# Editing a nanobody against an acyl carrier protein

The target is an acyl carrier protein from Actinomycetes: MSENPVVRDVDTVNESEVFDGIVSMLAEMLAEFDVDPSEIGRDTEFHDDLEMESIDLVALSGLLRERWGDQVNFAQFIAGMELEQIMHVTVGQLVRFVVDSVNNPSPGGEDQP

The starting nanobody, numbered sequentially rather than by an antibody scheme: QVQLVESGGGLVQAGGSLRLSCAASGSIFNLIFSGWYRQAPGKQRELVATIYDDGEISYADSVKGRFTISRDNAKNTVYLQMNSLKPEDTAVYYCRHLLAARSGFEDYWGQGTQVTVSS

Backbone model:
Amino acid sequence: MSENPVVRDVDTVNESEVFDGIVSMLAEMLAEFDVDPSEIGRDTEFHDDLEMESIDLVALSGLLRERWGDQVNFAQFIAGMELEQIMHVTVGQLVRFVVDSVNNPSPGGEDQP
Amino acid sequence: QVQLVESGGGLVQAGGSLRLSCAASGSIFNLIFSGWYRQAPGKQRELVATIYDDGEISYADSVKGRFTISRDNAKNTVYLQMNSLKPEDTAVYYCRHLLAARSGFEDYWGQGTQVTVSS
């Protein structure tokens, strides 16, 4: 990632902030299933470790967009992956994607609707 | 079970246009996205355009402003309108549908359609 970035005064984030936010969303979404948030790490897999189904990941994508803006595009995140990669997506990969999307919005940074 | 069939490819001169179609046979439930991908000889397959179930769209920077993805739900068909074609657009173009499933995903790909842009 280039360090000569367009830095928005209001909307830059770091990996720790995004990680904590995602863990909070997961804790809320998975409250009925006795998931311990302290056991969620960057290598945690959504499907195999958290037993999330694809529809749950779509729901999570909505929460991400609501929290960090429309430039956080879940379809773009997974559309570049083969199915095997999608099945092994980790919390850390999603954190990185959100950080990159928020901090470097140029490709999708047109006027909001 | 879904089968995807691409059509509309062919040979065209630079500056020309083509419209690709991706017709789906079978029932589409829980669509996450439809997408167009391309693979040039000796290169990795790359994402060109994506359309979400809710109609949100994204494009690769290399095609922005020249290509348009759209969907006709009544015909169960996704389109890629390609304008101002360049020789570097030469590739096999693939249609993809990714559907949410109870266990994992249903990932469907077409067989591909060749697009050749001559200078």

All structures and outcomes here are predictions; nothing is measured.

## Step 1: Ser103→Asp

Does Ser103→Asp, in the binder's CDR3, bring about stronger binding than the starting sequence has?

Result: No; predicted binding roughly matches it. Serine only grazes target Glu53, and aspartate only grazes target His47, so little appears to be gained or lost. The starting design remains the parent sequence, the best so far and the base for the next edit.

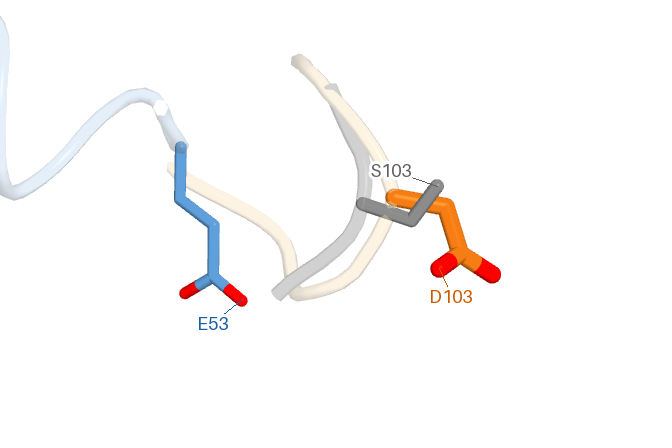
Ser103→Asp beside target Glu53, with the old side chain gray, the new one orange and the target blue. Here and below, any dashes link polar atoms that lie close in one sampled model; only those that persist from model to model count as bonds in the text.

## Step 2: Ala101→Leu and Phe105→His

Do these CDR3 edits reduce the binder's affinity for the target?

Result: Yes, predicted affinity falls sharply, and both are dropped. In the parent sequence, Ala101 makes a backbone hydrogen bond to target Ser54, while Phe105 nestles among target Ser54, Leu57, Leu83, Ile86 and Met87. The variant cannot be placed reliably, so its contacts are unknown. Polar histidine may suit that greasy patch poorly, but the edits are not tested separately.

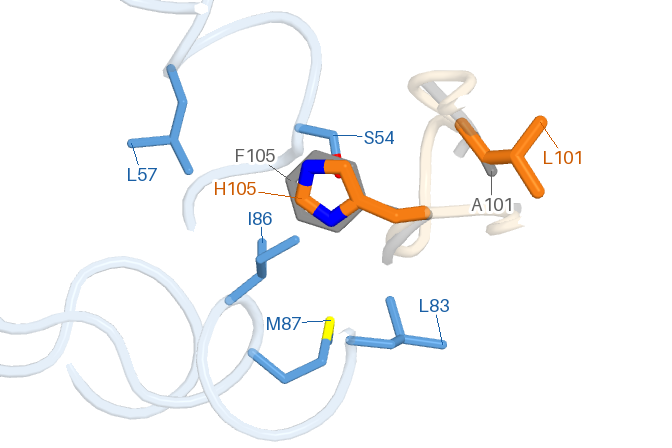
Ala101→Leu and Phe105→His with target Ser54, Leu57, Leu83, Ile86 and Met87.

## Step 3: Ala100→Ile and Gly104→Arg

Do these CDR3 edits strengthen binding to the target?

Result: Yes, they greatly strengthen predicted binding, and both enter the parent sequence. Ala100 touches only target Ser54, whereas the larger isoleucine also reaches hydrophobic Ile55 and Val58. Arg104 merely brushes target Ser54, giving up glycine's backbone hydrogen bond to it.

Binder Ala101 also loses its bond to that serine, and Phe105 leaves target Met87, but Ser103 gains a hydrogen bond to target Glu53 and a backbone-to-backbone bond with Ser54. Better hydrophobic burial and a resettled loop may explain the gain, though neither edit can be credited alone.

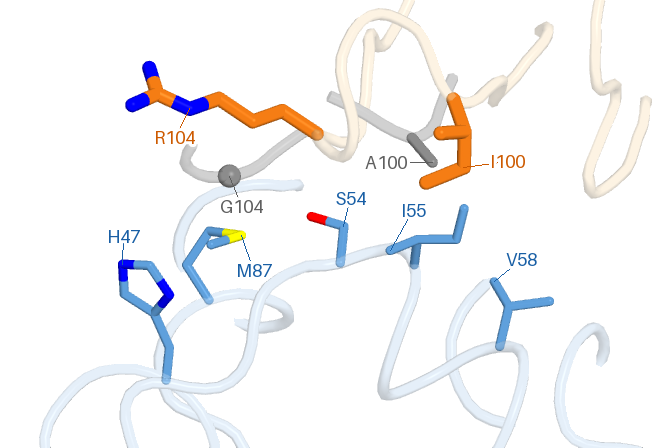
Ala100→Ile and Gly104→Arg with target His47, Ser54, Ile55, Val58 and Met87.

## Step 4: Ser103→Arg

How would you describe the impact of this CDR3 edit on binding?

Result: Strongly negative, by prediction, so serine stays. Ser103 hydrogen-bonds to target Glu53 and pairs its backbone with those of target Ser54 and Ile55. Arginine forms a salt bridge with Glu53 but loses that pairing, and binder Phe105 loses its hold on target Ser54's hydrogen bond and on Ile78 while picking up Leu57. Here, a charge pair seems a poor trade for a well-seated loop.

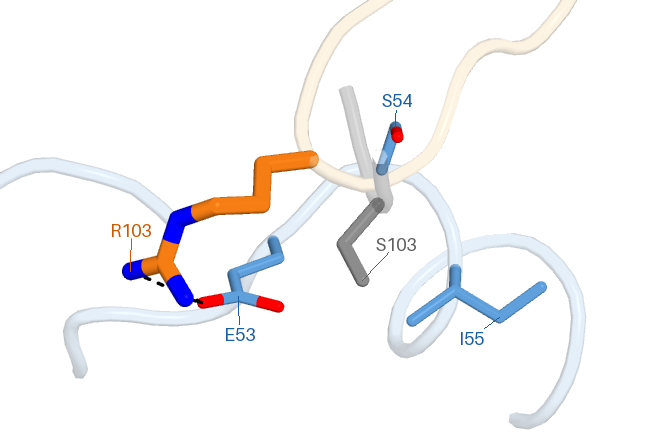
Ser103→Arg with target Glu53, Ser54 and Ile55.

## Step 5: Asp54→Lys and Phe105→Leu

Should you expect these edits, in CDR2 and CDR3 respectively, to boost binding?

Result: No, expect a steep decline; neither is kept. Binder Asp54 forms a salt bridge with target Arg65, whereas lysine, positive like arginine, finds no lasting partner. Leu105 retains target Ser54, Leu83 and Ile86 as neighbors but lacks phenylalanine's contact with Ile78 and backbone bond to Ser54. Binder Ser103 also loses its backbone pairing. Either edit could be costly.

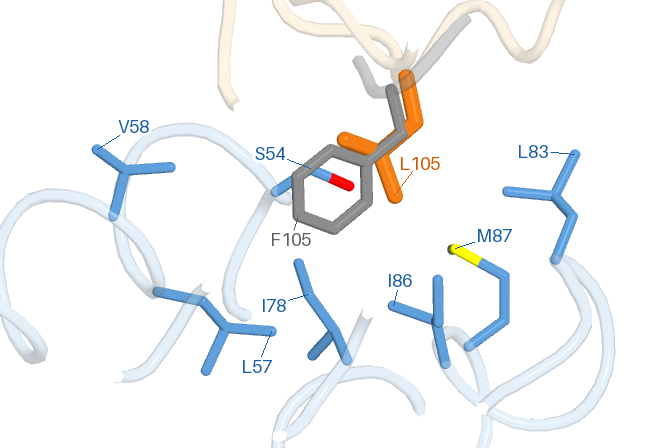
Phe105→Leu among target residues including Ser54, Ile78, Leu83 and Ile86.

## Step 6: Ile32→Phe and Asp107→Leu

Do these CDR1 and CDR3 edits bring about stronger binding than that of the parent sequence?

Result: No, modelled binding weakens greatly, and both are discarded. Ile32 skims target Val58 and Ala75, while phenylalanine rests against Phe74, Ala75 and Ile78. Binder position 107 touches target Leu83 either way. However, hydrogen bonds from binder Arg96, Ser103 and Phe105 to target Ala79, Ile55 and Ser54, respectively, disappear, although Arg104 gains one to Ser54. The added hydrophobic contact may come at the price of the surrounding fit.

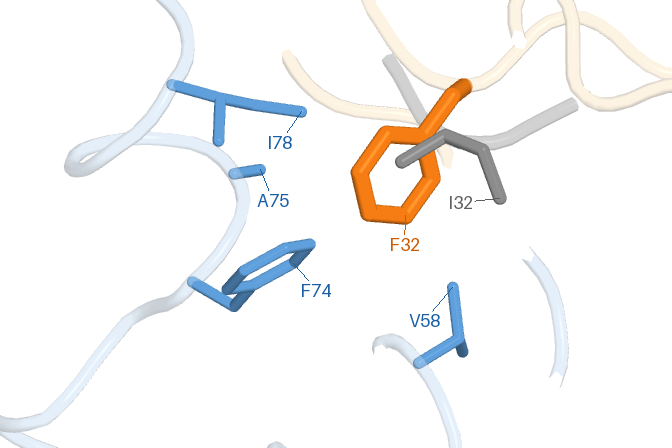
Ile32→Phe with target Val58, Phe74, Ala75 and Ile78.

## Step 7: Phe33→Leu and Tyr52→Arg

Do these CDR1 and CDR2 edits reduce affinity?

Result: Yes, they reduce predicted affinity, and the parent sequence stands. Phe33 lies against target Ile78 and Ala79; leucine trades Ile78 for Ala75. Arg52 keeps tyrosine's contact with target Ala75 but puts a positive charge near target Arg65. Binder Ser103 also loses its hydrogen bond to target Glu53. Poorer packing and charge repulsion are both plausible causes.

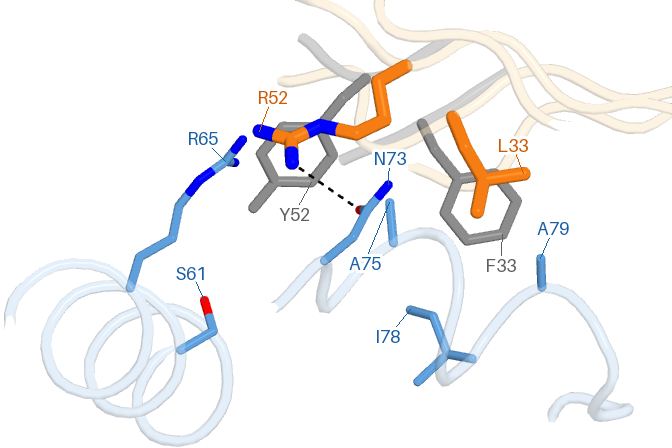
Phe33→Leu and Tyr52→Arg with target residues including Arg65, Ala75, Ile78 and Ala79.

## Step 8: Glu56→Leu

Does this CDR2 edit strengthen binding?

Result: No, computed binding stays about the same, and glutamate remains. Binder Glu56 forms a salt bridge with target Arg65 but also sits near negatively charged target Asp70. Leucine only brushes target Asn73 and Gly109, and binder Tyr37 stops packing against target Ala79. Losing an attraction and a repulsion together may roughly cancel.

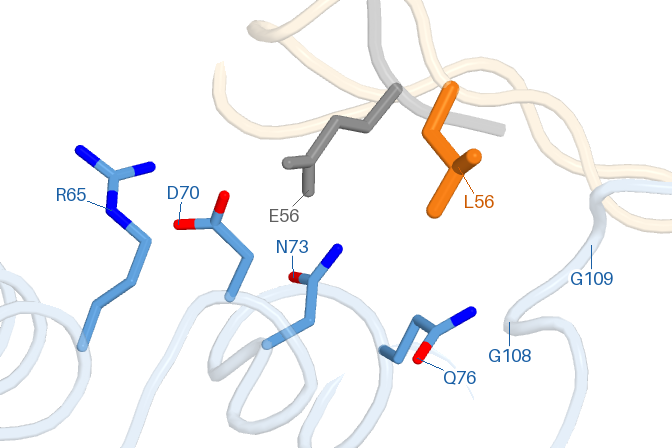
Glu56→Leu with target residues including Arg65, Asp70, Asn73 and Gly109.

## Step 9: Phe33→Tyr and Arg96→Ile

What impact do these CDR1 and CDR3 edits have on binding?

Result: A strongly negative one is predicted, so both are dropped. Phe33 covers target Ile78 and Ala79, and Arg96 hydrogen-bonds to the backbone of target Ala79 and Met81. Isoleucine's side chain cannot make such bonds, and tyrosine brings a hydroxyl to a nonpolar site. With no dependable model of the variant complex, these explanations remain conjecture.

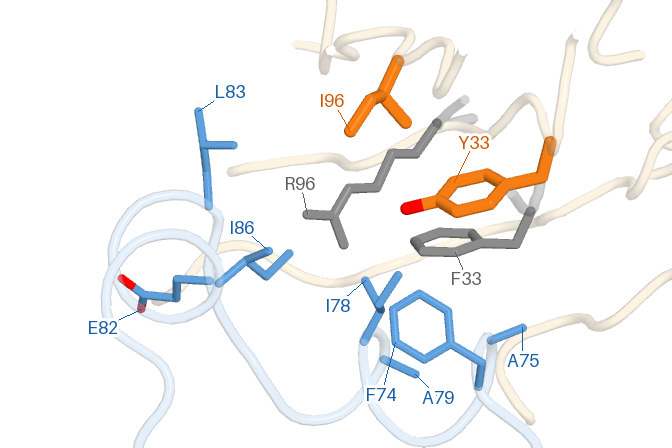
Phe33→Tyr and Arg96→Ile with target residues including Ile78, Ala79 and Glu82.

## Step 10: Phe33→Met

Should you expect this CDR1 edit to boost binding?

Result: No, expect a large decline; phenylalanine stays. Methionine keeps the contact with target Ala79 but loses Ile78. Binder framework residues Tyr37 and Leu47 no longer press against Ala79, and binder Glu56 loses its salt bridge to target Arg65. The rigid ring probably supports neighboring contacts in a way that a flexible chain cannot.

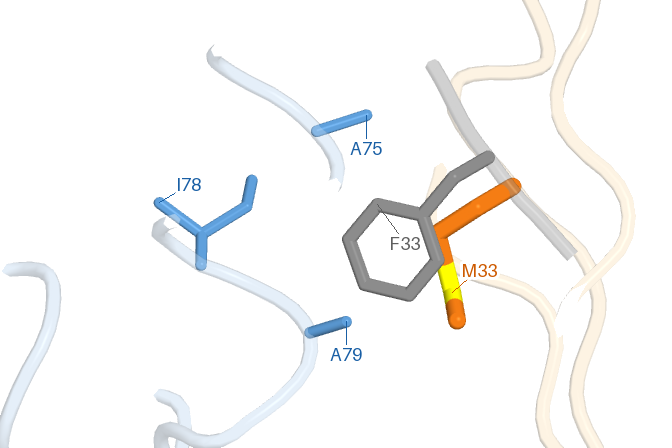
Phe33→Met with target Ala75, Ile78 and Ala79.

## Step 11: Arg96→Gln

Does this CDR3 edit give stronger binding than the parent sequence has?

Result: No, predicted binding is far weaker, and arginine stays. Arg96 bonds to the backbone of target Ala79 and Met81, where a helix ends; the glutamine variant yields no trustworthy bound arrangement. Glutamine can donate hydrogen bonds but is shorter and neutral, which suggests that these backbone carbonyls favor arginine's reach and charge. That also fits step 9.

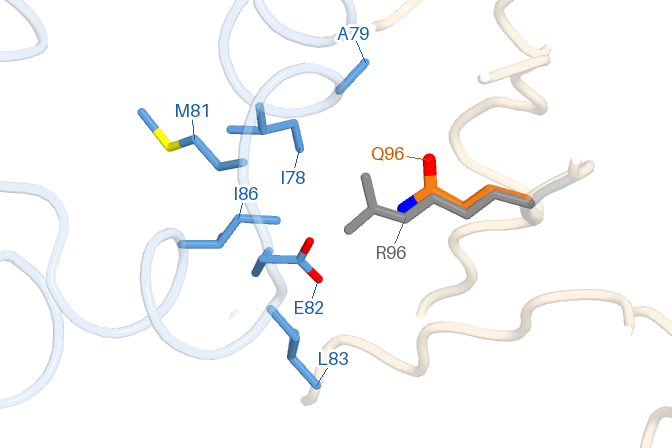
Arg96→Gln laid onto the parent sequence's pose, with target residues including Ala79, Met81 and Glu82.

## Step 12: Phe105→Leu

Does this CDR3 edit, on its own, reduce affinity?

Result: Yes, it greatly reduces computed affinity and is not kept. As in step 5, position 105 loses target Ile78 and its backbone bond to Ser54, and binder Ser103 unpairs from target Ser54 and Ile55. Leucine is hydrophobic but apparently too small to hold the loop in place. This edit suffices for a large loss, so the cost of Asp54→Lys remains unknown.

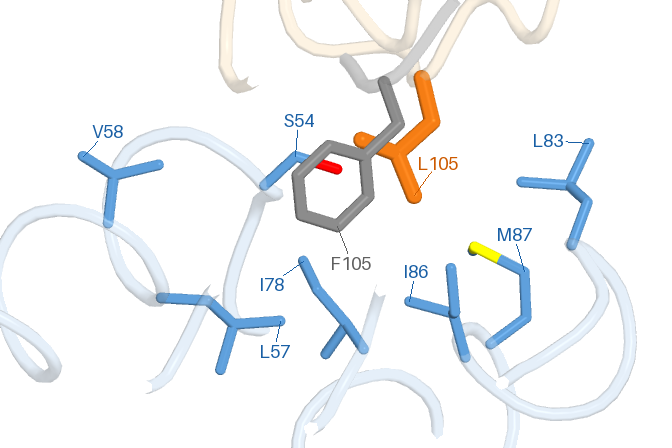
Phe105→Leu with target residues including Ser54, Ile78, Leu83 and Ile86.

## Step 13: Ser58→Asp

Does this CDR2 edit strengthen the binder's hold on the target?

Result: Yes, it strengthens predicted binding, and Asp58 joins the parent sequence. Serine and aspartate both make only glancing contact with target Gln76, and binder Tyr37 loses its packing against target Ala79. The contacts do not explain the gain.

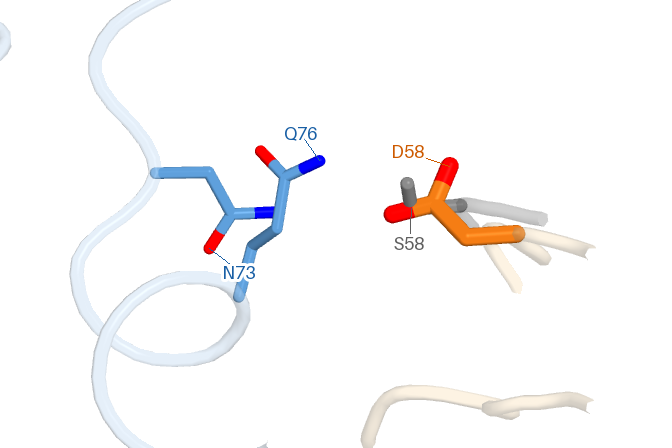
Ser58→Asp with target Asn73 and Gln76.

## Step 14: Ile28→Val and Ser103→Arg

How would you describe the impact of these CDR1 and CDR3 edits?

Result: Negligible, according to the prediction, so neither is adopted. Binder position 28 has no stable target contact before or after. Arg103 adds salt bridges to target Glu53 and Asp56 and, unlike in step 4, preserves serine's backbone pairing with target Ser54 and Ile55. That may be why arginine is now tolerated, although the new bridges bring no evident benefit.

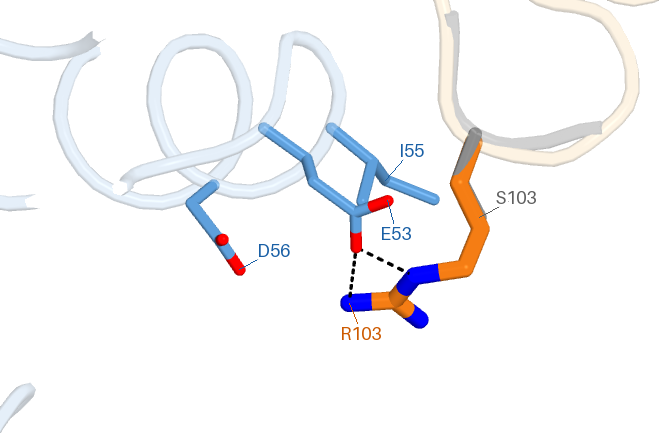
Ser103→Arg with target Glu53, Ile55 and Asp56.

## Step 15: Phe29→Pro and Ser103→Arg

Should you expect a boost from this pair of CDR1 and CDR3 edits?

Result: No, expect essentially no change; the parent sequence stands. Neither phenylalanine nor proline at binder position 29 engages the target consistently. Arg103 again bridges to target Glu53 and Asp56 with the backbone pairing intact, supporting the idea that the pairing matters more than the charge.

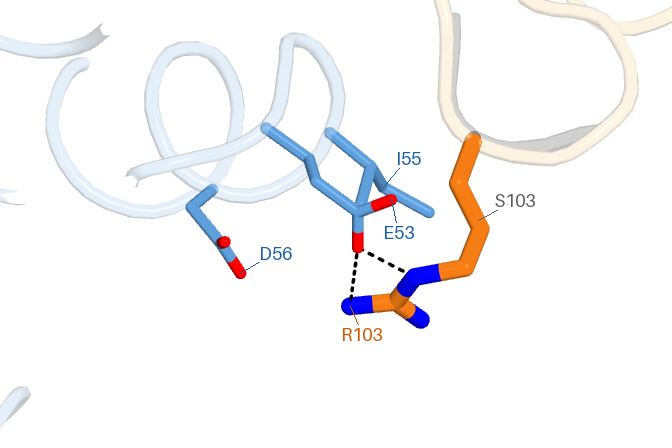
Ser103→Arg beside target Glu53, Ile55 and Asp56.

## Step 16: Ile100→Pro and Phe105→Tyr

Do these CDR3 edits bring about stronger binding than that of the parent sequence?

Result: No, modelled binding weakens sharply, and both are discarded. Proline keeps isoleucine's contact with target Ser54 but exchanges Val58 for Ile55. Tyrosine hydrogen-bonds to target His47 and reaches Leu83 and Met87, but loses Ile78 and the backbone bond to Ser54.

Binder Ala101 and Arg104 now bond to target Ser54, while Ser103 loses its backbone pairing and Arg96 its bond to target Ala79. Proline's constrained backbone or tyrosine's hydroxyl could be shifting the loop.

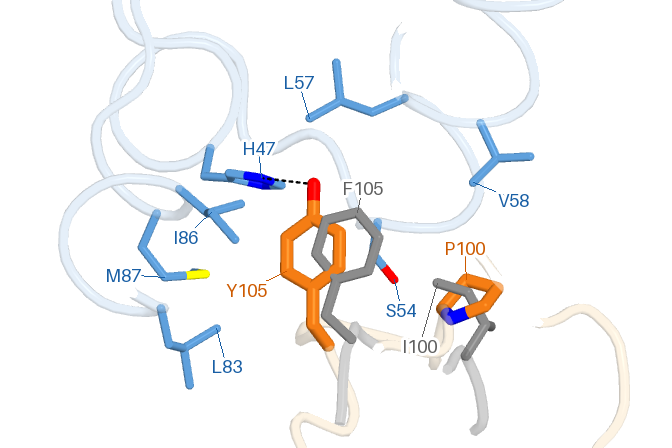
Ile100→Pro and Phe105→Tyr with target residues including His47, Ser54, Val58 and Met87.

## Step 17: Tyr52→Leu and Arg104→Pro

Do these CDR2 and CDR3 edits reduce affinity?

Result: Yes, predicted affinity drops steeply, so neither is kept. Tyr52 touches target Ala75 and Gln76, whereas leucine reaches only Ala75. Arg104 hardly meets target Ser54, while proline makes a backbone bond to it and contacts Met87.

Binder Tyr37, Glu56 and Ala101 also gain contacts, but Ser103 lets go of target Ile55 and Phe105 loses its bond to target Ser54. A disturbed CDR3 may outweigh the gains, though the lost tyrosine could contribute.

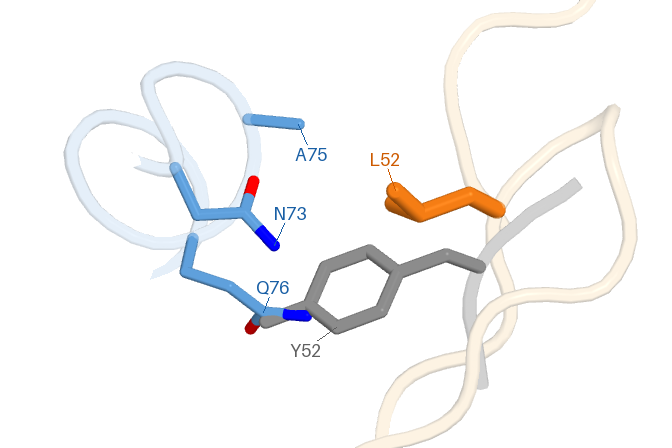
Tyr52→Leu with target Asn73, Ala75 and Gln76.

## The design with Ser58→Asp, Ala100→Ile and Gly104→Arg

The best design, predicted to bind far better than the start, is: QVQLVESGGGLVQAGGSLRLSCAASGSIFNLIFSGWYRQAPGKQRELVATIYDDGEIDYADSVKGRFTISRDNAKNTVYLQMNSLKPEDTAVYYCRHLLIARSRFEDYWGQGTQVTVSS

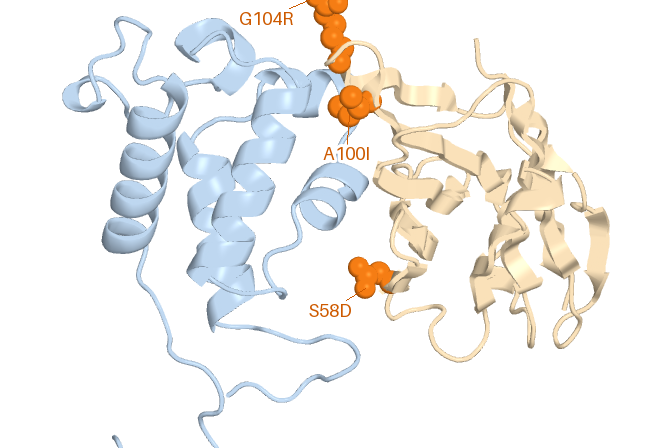
The final complex, with the target pale blue, the binder pale orange and side chains that differ from the start as orange spheres.

## What this target wants from a binder

The predictions favor phenylalanine at binder positions 33 and 105, the first covering target Ile78 and Ala79 and the second Ile78 and Ile86. They favor arginine at 96, bonding to the backbone of target Ala79 and Met81. Around this core, binder Tyr37 and Leu47 meet target Ala79, Arg45 pairs with target Glu82, and Tyr52 rests on target Ala75 and Gln76.

They also favor a CDR3 whose backbone at 103 pairs with target Ser54 and Ile55, for which serine suffices. Binder Ile100, reaching target Val58, is favored together with Arg104, and binder Asp58 helps for reasons the contacts do not reveal.

The predictions argue against swapping either core phenylalanine for a nonaromatic side chain, replacing Arg96 with a shorter neutral one and, less certainly, placing positive charge near target Arg65. In these models, extra salt bridges or hydrophobic contacts do not rescue a design that loses CDR3's backbone pairing.